Substitutions in a minibinder against a putative GAF sensor protein

The target is a putative GAF sensor protein from Actinoplanes: MRTDLYDRLADPARLIELARYDLGSDRLRAALDEVAQRSAKLLDAPASLVSVLGADAQQIIGEYGLGDWVAVAQGAAAEWAVCSRTVLKGEPYCVADFSDDPQYAANPFLATAGLRSYFGVPLVTPGGLMLGAHCVVDTRRRIYTGVDLAVLSDSADEAMEALLRHRRP

The starting binder has 78 residues: LEGLKLLAKLYFKSFKKIKKGKIPATLEGFEKAAKKIVKKLQKAGIKETEEYKENLADFLVKKFASDSAKDYAKKNGL

Co-folded model of the target and the binder:
């Protein structure tokens, strides 16, 4: 899994596309923080992220609920980023309870955070390339619904629209 | 999410010391700082499996190294 994860993330087409976005834009960050806030509030979750995945690491480009931790979490290895599964799956990814899945047992961030559940959807370019994911996380075990999917998917579309406005020619 | 707030506080406290030279910007200095953070999290009730502690310490050492390199580059116009 670990070697396969990094090999699949290292897809050149995906990485070339990702490199075209100005991820340092304050305007982009403000828009993505707003998306994360809305998702967290609508899904009644304590935290939400908009993330992109490079070849081996997660970059958080929008957030709600995590504060100063975001600066510490930047550059976290992709193997520890739950969103890497969403990116590689290329479709919505739900974990009702991390404690039920052995792949997360040694994850240093989930244990530190007390996180139990995750729901993420991929950030997909018009060309079909997966840049990252938009997610909510919760300290409670949760089974996410079709309504939750509709909300999170609309938010992910908005996040992707904001990203496209910051794409270099 | 209380554990993430404590971790962030402890990280930036230690990184400030690294920037000031109170903790050496070396592998050994980063390792010592990371172990101290892990100990304080354990004292506060965070999960204590040995694998968890090793993974967190490894992450913190790498993060200290990365942030120290960025700080050095910034200070020297790189």
């Amino acid at each position: 899994m670990r070697t396969d994860l990094y090999d699949r993330l290292a897809d050149p087409a995906r990485l070339i596309e990702l490199a075209r976005y100005d991820l340092g834009s304050d305007r982009l960050r403000a828009a993505l923080d707003e998306v994360a806030q809305r998702s967290a509030k609508l899904l009644d979750a304590p935290a939400s992220l908009v993330s992109v995945l490079g070849a081996d690491a997660q970059q958080i480009i929008g957030e709600y609920g995590l504060g100063d931790w975001v600066a510490v979490a930047q550059g976290a290895a992709a193997e520890w980023a739950v969103c890497s599964r969403t990116v590689l799956k290329g479709e919505p990814y739900c974990v009702a309870d991390f404690s039920d899945d052995p792949q997360y047992a040694a994850n240093p961030f989930l244990a530190t955070a007390g996180l139990r559940s995750y729901f993420g959807v991929p950030l997909v370019t018009p060309g079909g390339l997966m840049l990252g994911a938009h997610c909510v996380v919760d300290t409670r075990r949760r089974i996410y619904t079709g309504v939750d999917l509709a909300v999170l998917s609309d938010s992910a579309d908005e996040a992707m629209e904001a990203l496209l406005r910051h794409r270099r020619p | 999410l209380e554990g993430l707030k404590l971790l962030a506080k402890l990280y930036f406290k230690s990184f400030k010391k690294i920037k000031k030279g109170k903790i050496p910007a070396t592998l050994e200095g980063f390792e010592k700082a990371a172990k101290k953070i892990v100990k304080k999290l354990q004292k506060a009730g965070i999960k204590e499996t040995e694998e968890y502690k090793e993974n967190l310490a490894d992450f913190l050492v790498k993060k200290f190294a990365s942030d120290s390199a960025k700080d050095y580059a910034k200070k020297n116009g790189l």

All structures and effects on binding described here are computed, and none has been tested by experiment.

1. In the starting binder, loop residue I46 touches target T112. In helix 3, E51 touches target A106, while N55 rests on target W80 and P108 and hydrogen-bonds to the A106 backbone. In what direction, if any, would I46V/E51L/N55D move binding? Prediction: Sharply downward. No reliable complex emerges, and the starting design remains the incumbent, or best design so far. Aspartate cannot donate asparagine's hydrogen bond, which may contribute.

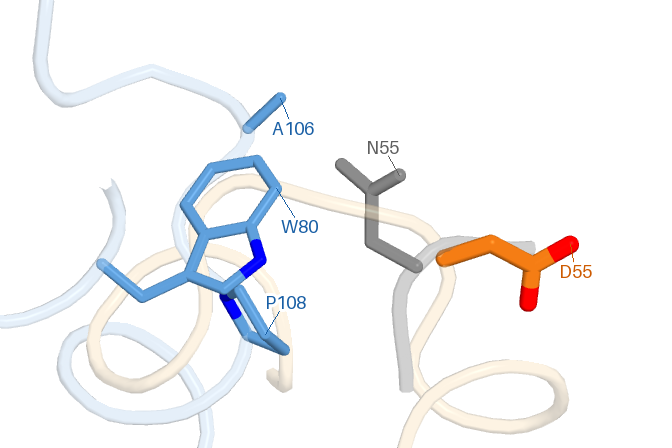
N55D is overlaid on the earlier pose, with the old side chain gray, the new one orange and target W80, A106 and P108 blue. Dashes in these pictures mark polar contacts in a single prediction; a bond that most other predictions lack is treated as absent in the text.

2. Binder L1 touches target P46 and forms a backbone hydrogen bond with A113, while L7 in helix 1 lies against target W69 and T112. Does L1W/L7W improve binding over the incumbent? Prediction: No, binding declines steeply. The binder has no clear placement, perhaps because the tryptophan rings need more room than the leucines did.

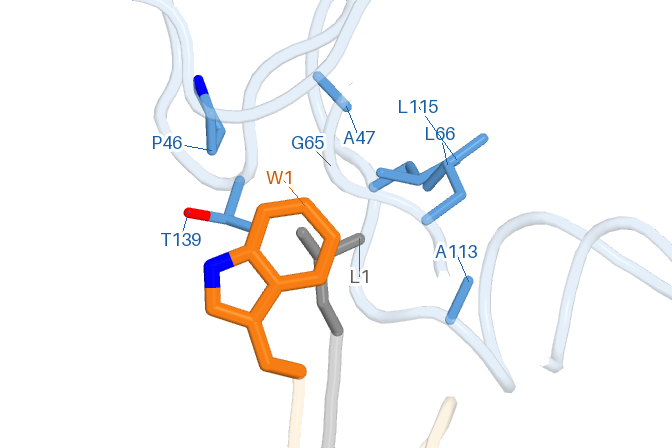
L1W is shown near target P46, A47, A113 and L115.

3. Binder L7 touches target W69 and T112, and Y52 in helix 3 covers target P108 and A111 and hydrogen-bonds to T112. Which way does L7N/Y52Q shift affinity? Prediction: Upward; affinity likely rises, and both substitutions are kept. N7 retains target W69, Q52 touches target A106 and hydrogen-bonds to the A105 backbone, and binder A8 gains contact with target W69. Glutamine's amide may suit the exposed backbone of this target turn, though either substitution could account for the gain.

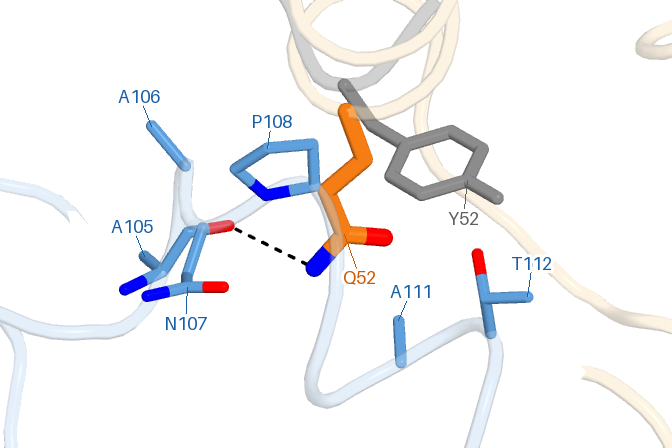
Y52Q is shown with target A105, A106, P108, A111 and T112.

4. In binder helix 1, L4 sits against target W69, T112 and A113, K5 has no lasting contact, and F12 touches target V72. Where, if anywhere, would L4I/K5L/F12W move binding? Prediction: Far downward. With no dependable complex, the cause is uncertain. Isoleucine's branching near the backbone or tryptophan's larger ring may spoil the fit of this helix.

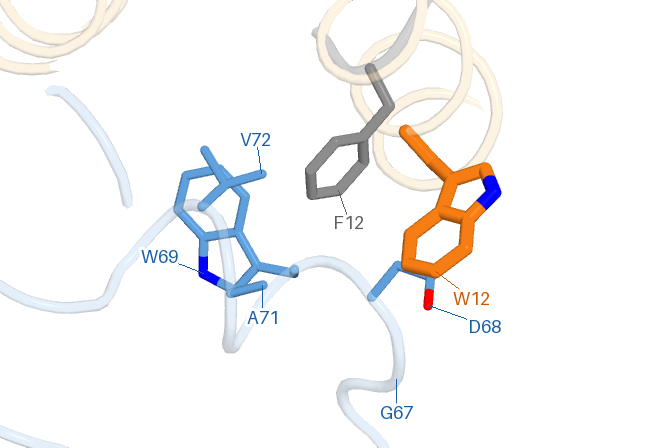
F12W is overlaid on the earlier pose beside target D68, W69, A71 and V72.

5. Binder N76 lies at the end of helix 3 and L78 in the tail, neither in steady contact with the target. Does N76H/L78I bind better than the incumbent? Prediction: Yes, binding improves, and this mutant becomes the incumbent. Neither new residue engages the target, and binder A8 loses its contact with target W69. The contacts do not explain the gain.

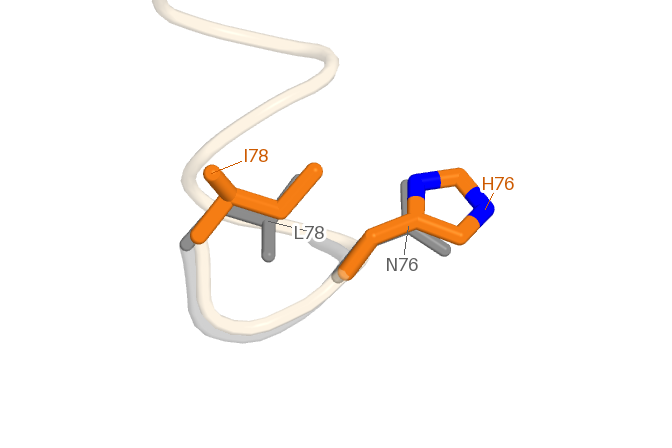
N76H and L78I are shown with no target residue close enough to draw.

6. Binder F12 now touches target A71 and V72, and N55 still meets target W80, P108 and the A106 backbone. In which direction does F12H/N55M shift affinity? Prediction: Downward; affinity likely drops a great deal. No convincing bound arrangement appears. Histidine brings polarity to a nonpolar patch and methionine gives up the amide's hydrogen bond, so either could be responsible.

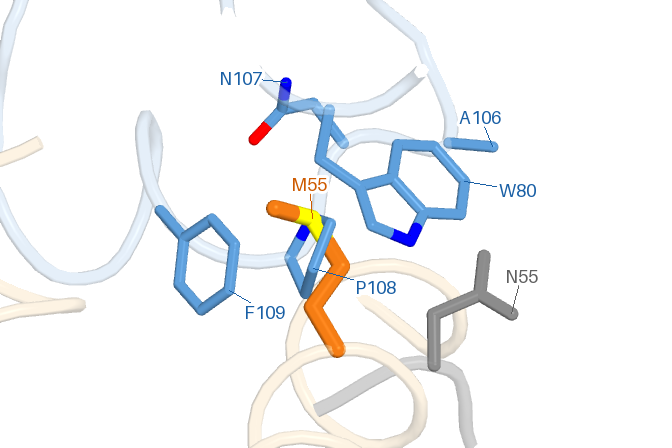
N55M is overlaid on the earlier pose near target W80, A106 and P108.

7. Binder L1 meets target P46 and A113, and F12 leans on target A71 and V72. In what direction, if any, would L1W/F12I move binding? Prediction: Strongly downward. The binder's position on the target is unresolved. Sharing L1W with mutant 2 casts suspicion on the tryptophan, but isoleucine may also lack the reach of the phenylalanine ring.

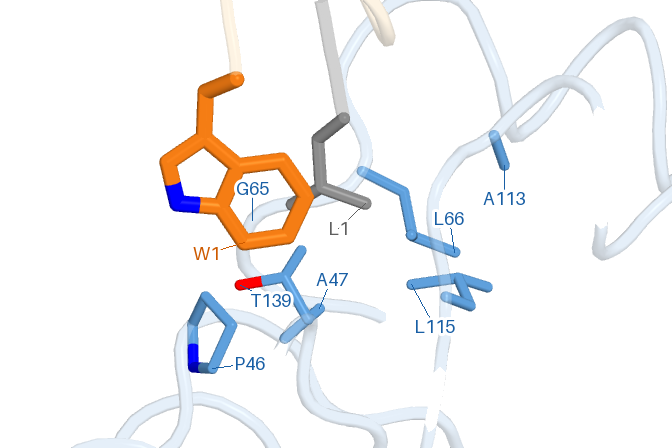
L1W is shown among target P46, G65, L66, A113 and L115.

8. Along binder helix 3, Q52 meets target A105 and A106, and F59 rests on target V72, A76 and F109. Binder K63 touches target V72 and hydrogen-bonds to the backbones of A71 and Q74. Is binding improved by Q52K/F59W/K63Y? Prediction: No, it falls far below the incumbent's. No trustworthy complex results. Larger rings may crowd the area around target V72, and tyrosine may replace lysine's backbone bonds poorly.

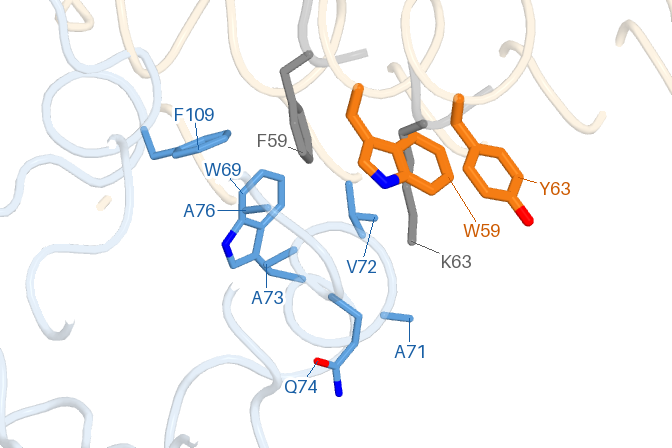
F59W and K63Y are overlaid on the earlier pose with target A71, V72, Q74, A76 and F109.

9. Binder A8 in helix 1 touches target D68, while I46 only grazes target A111 and T112. Which way does A8S/I46A shift affinity? Prediction: Downward; affinity likely drops. S8 keeps target D68 and adds a hydrogen bond to the W69 backbone, while A46 has no lasting contact. The new bond may not repay the cost of taking a hydroxyl out of water, or the trimmed loop may lose useful packing.

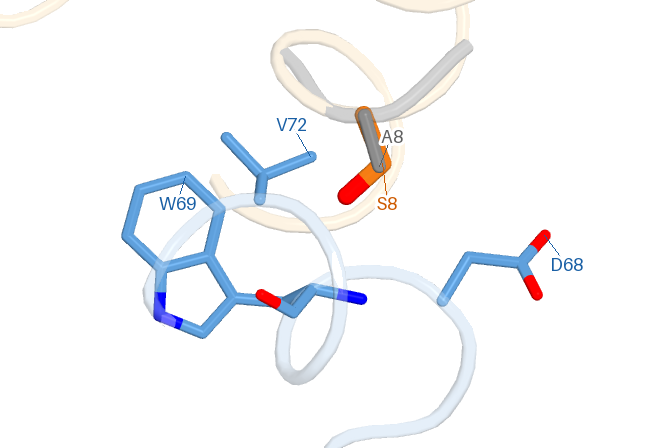
A8S is shown beside target D68, W69 and V72.

10. Binder L1 meets target P46 and A113, N55 meets target W80, A106 and P108, and its neighbor L56 lies on target P108 and F109. How, if at all, would L1F/N55Q/L56M move binding? Prediction: Steeply downward. The mutant finds no well-defined place on the target. Glutamine keeps the amide at position 55, but its extra length may misplace the hydrogen bond; the other substitutions could matter as much.

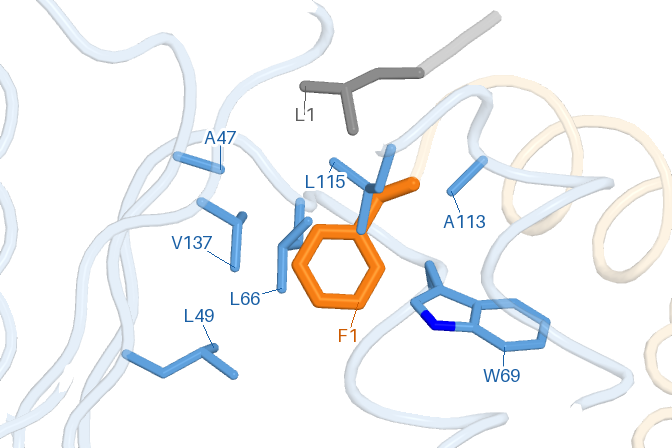
L1F is overlaid on the earlier pose near target A47, L66, W69, A113 and L115.

11. Binder L10 in helix 1 and F30 in helix 2 make no steady target contact, while loop residue E48 hydrogen-bonds to target T112. Does L10F/F30Y/E48Y bind better than the incumbent? Prediction: Yes, binding improves greatly, and all three substitutions carry forward. Y48 still hydrogen-bonds to target T112 and also lies against A111 and T112, plausibly because tyrosine pairs a polar tip with a broad ring. F10 and Y30 stay off the interface but might help through the binder's fold, so Y48 cannot take sole credit.

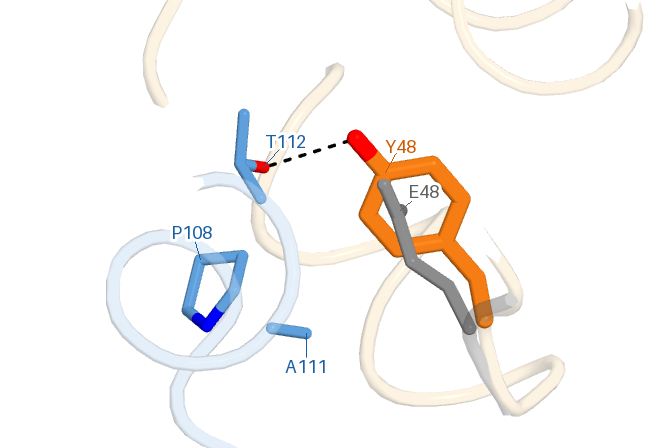
E48Y is shown with target P108, A111 and T112.

12. Binder A8 now touches target D68 and W69, and F59 spans target V72, A76 and F109. In which direction does A8F/F59T shift affinity? Prediction: Downward; affinity likely drops sharply. F8 meets target W69 and V72, but T59 keeps only target F109. Binder K5 gains target W69, while binder L1 loses target P46 and L115 and binder Y11 loses target V72. Threonine probably leaves a hydrophobic gap, and the bulk at position 8 may displace helix 1.

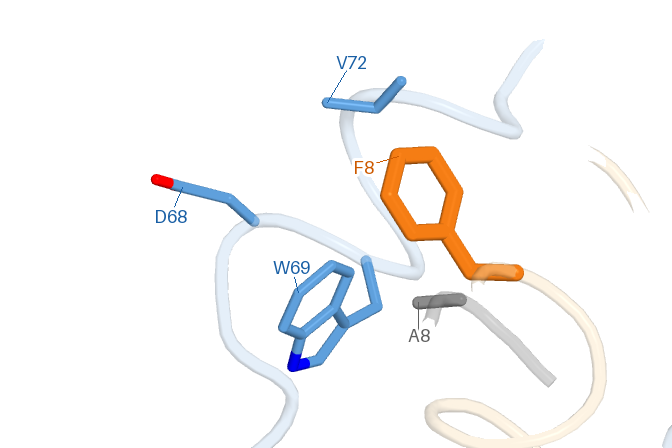
A8F is shown beside target D68, W69 and V72.

13. Binder L1 nestles among target P46, A47 and L115, with its backbone bonded to A113, and L4 touches target W69, T112 and A113. In what direction, if any, would L1T/L4Y move binding? Prediction: Far downward. T1 merely brushes target A113. Y4 touches target L66, W69 and A113 and hydrogen-bonds to the G65 backbone, leaving target T112, which binder N7 picks up. These additions apparently cannot replace the nonpolar packing of the leucines.

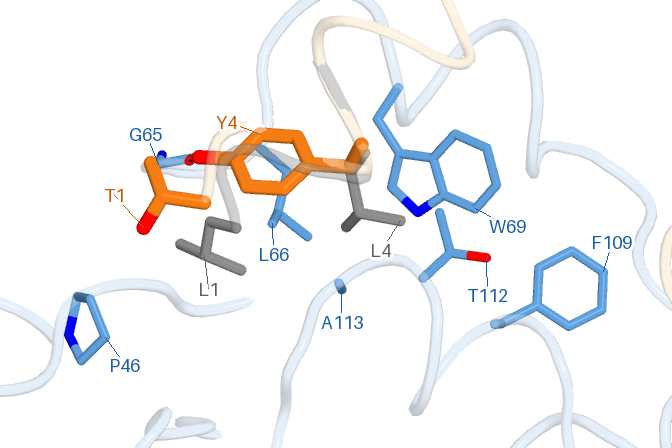
L4Y and L1T are shown with target P46, G65, L66, W69, T112 and A113.

14. Binder L1 occupies its site by target P46, A47, A113 and L115, while Q52 hydrogen-bonds to the target A105 backbone and touches A106 and P108. Does L1F/Q52I improve on the incumbent? Prediction: No, binding declines. F1 adds target L66 and T139 and I52 adds target A111, but the hydrogen bonds to A113 and A105 disappear. Binder I46 and Y48 also stop packing against target T112. Wider nonpolar contact seems a poor trade for these interactions.

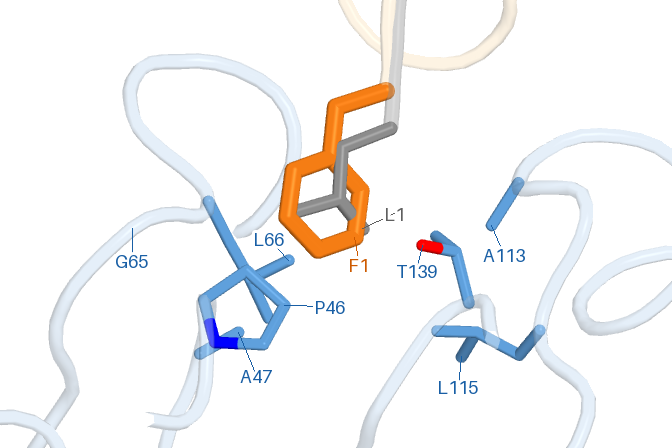
L1F is shown among target P46, A47, L66, A113, L115 and T139.

15. In binder helix 3, E51 touches target A106 and L56 touches target P108. Which way does E51F/L56F shift affinity? Prediction: Downward; affinity likely falls by a wide margin. F51 keeps target A106, and F56 spreads over target P108, F109 and T112. Elsewhere, binder L1 loses target L115 and binder I46 loses target T112, suggesting that the added bulk disturbs how the binder sits.

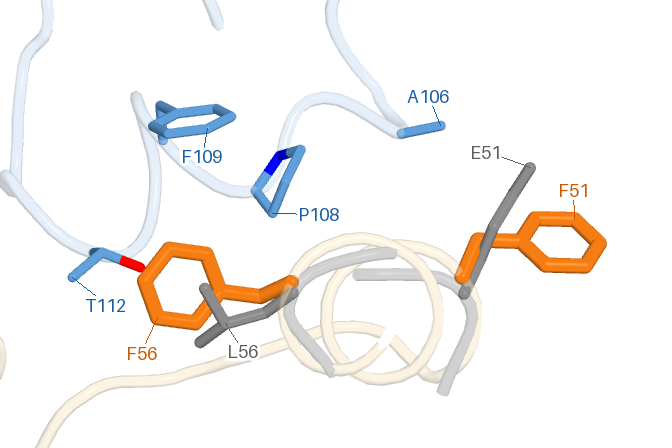
L56F and E51F are shown with target A106, P108, F109 and T112.

16. Binder L1 contacts target P46, A47, A113 and L115, and Y11 in helix 1 rests on target V72. Where, if anywhere, would L1D/Y11E move binding? Prediction: Sharply downward. Modeling yields no reliable complex. Both substitutions bring negative charge to nonpolar surfaces, where shedding water from a carboxylate is probably costly.

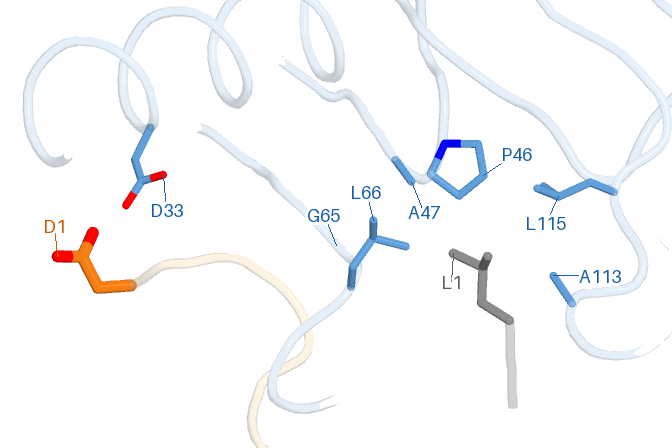
L1D is overlaid on the earlier pose near target P46, A47, A113 and L115.

17. Binder Y48 lies on target A111 and T112 and hydrogen-bonds to the latter, while K63 touches target V72 and bonds to the A71 and Q74 backbones. Does Y48S/K63W bind better than the incumbent? Prediction: No, binding declines greatly. S48 hardly reaches target T112, and W63 keeps target A71 and V72 but loses Q74. Binder L1 trades target A113 and L115 for G65, and binder L4 loses target T112. Binder N7 gains a bond to the target T112 backbone and binder F12 gains target A71, apparently too little to offset the losses.

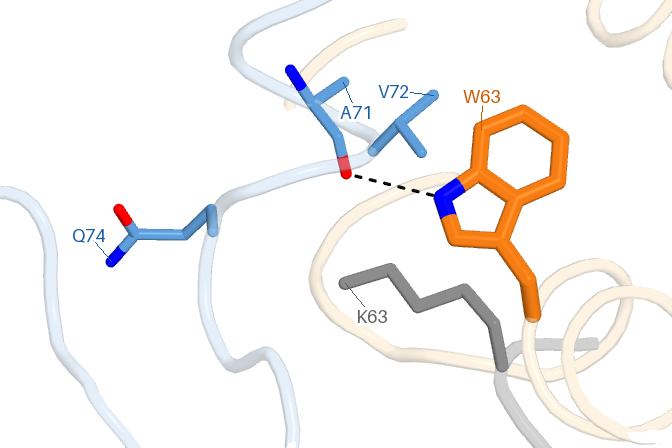
K63W is shown beside target A71, V72 and Q74.

The best design overall is mutant 11, which carries L7N/L10F/F30Y/E48Y/Y52Q/N76H/L78I. It has a well-defined modeled interface and is predicted to bind far better than the starting design.

Its sequence is: LEGLKLNAKFYFKSFKKIKKGKIPATLEGYEKAAKKIVKKLQKAGIKYTEEQKENLADFLVKKFASDSAKDYAKKHGI

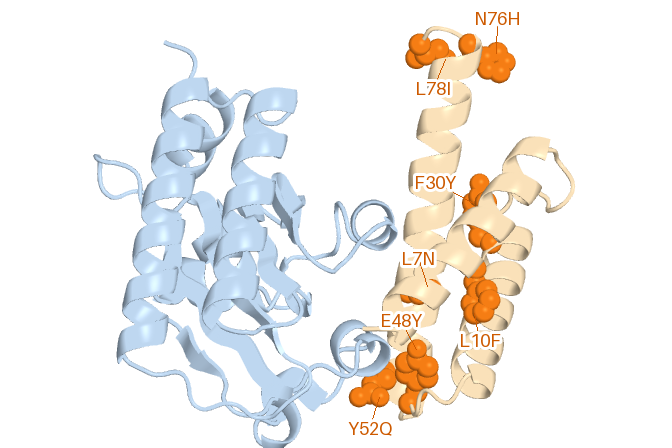
The whole final complex is shown with the target pale blue, the binder pale orange and the side chains that differ from the start as orange spheres.

What does this target want from a binder? The predictions favor moderately sized nonpolar side chains at the binder's N-terminus: L1 by target P46, A47 and L115, with its backbone bonded to A113, and L4 against target W69, T112 and A113. They favor a small A8 beside target D68 and W69, and aromatic Y11, F12 and F59 around target V72, with F59 also reaching target A76 and F109. Binder I46 and L56 add aliphatic contact with target T112 and P108, respectively.

Around this patch, the favored side chains donate hydrogen bonds: binder Q52, N55 and K63 to the target backbone at A105, at A106, and at A71 and Q74, respectively, and binder Y48 to target T112, where it also packs.

The predictions disfavor mutants that put charge on the nonpolar patch, enlarge the interface leucines into rings, shrink Y48 or F59, or replace the residues that bond to the target backbone. Every mutant combines substitutions, so these preferences are inferences, and positions away from the interface can matter too.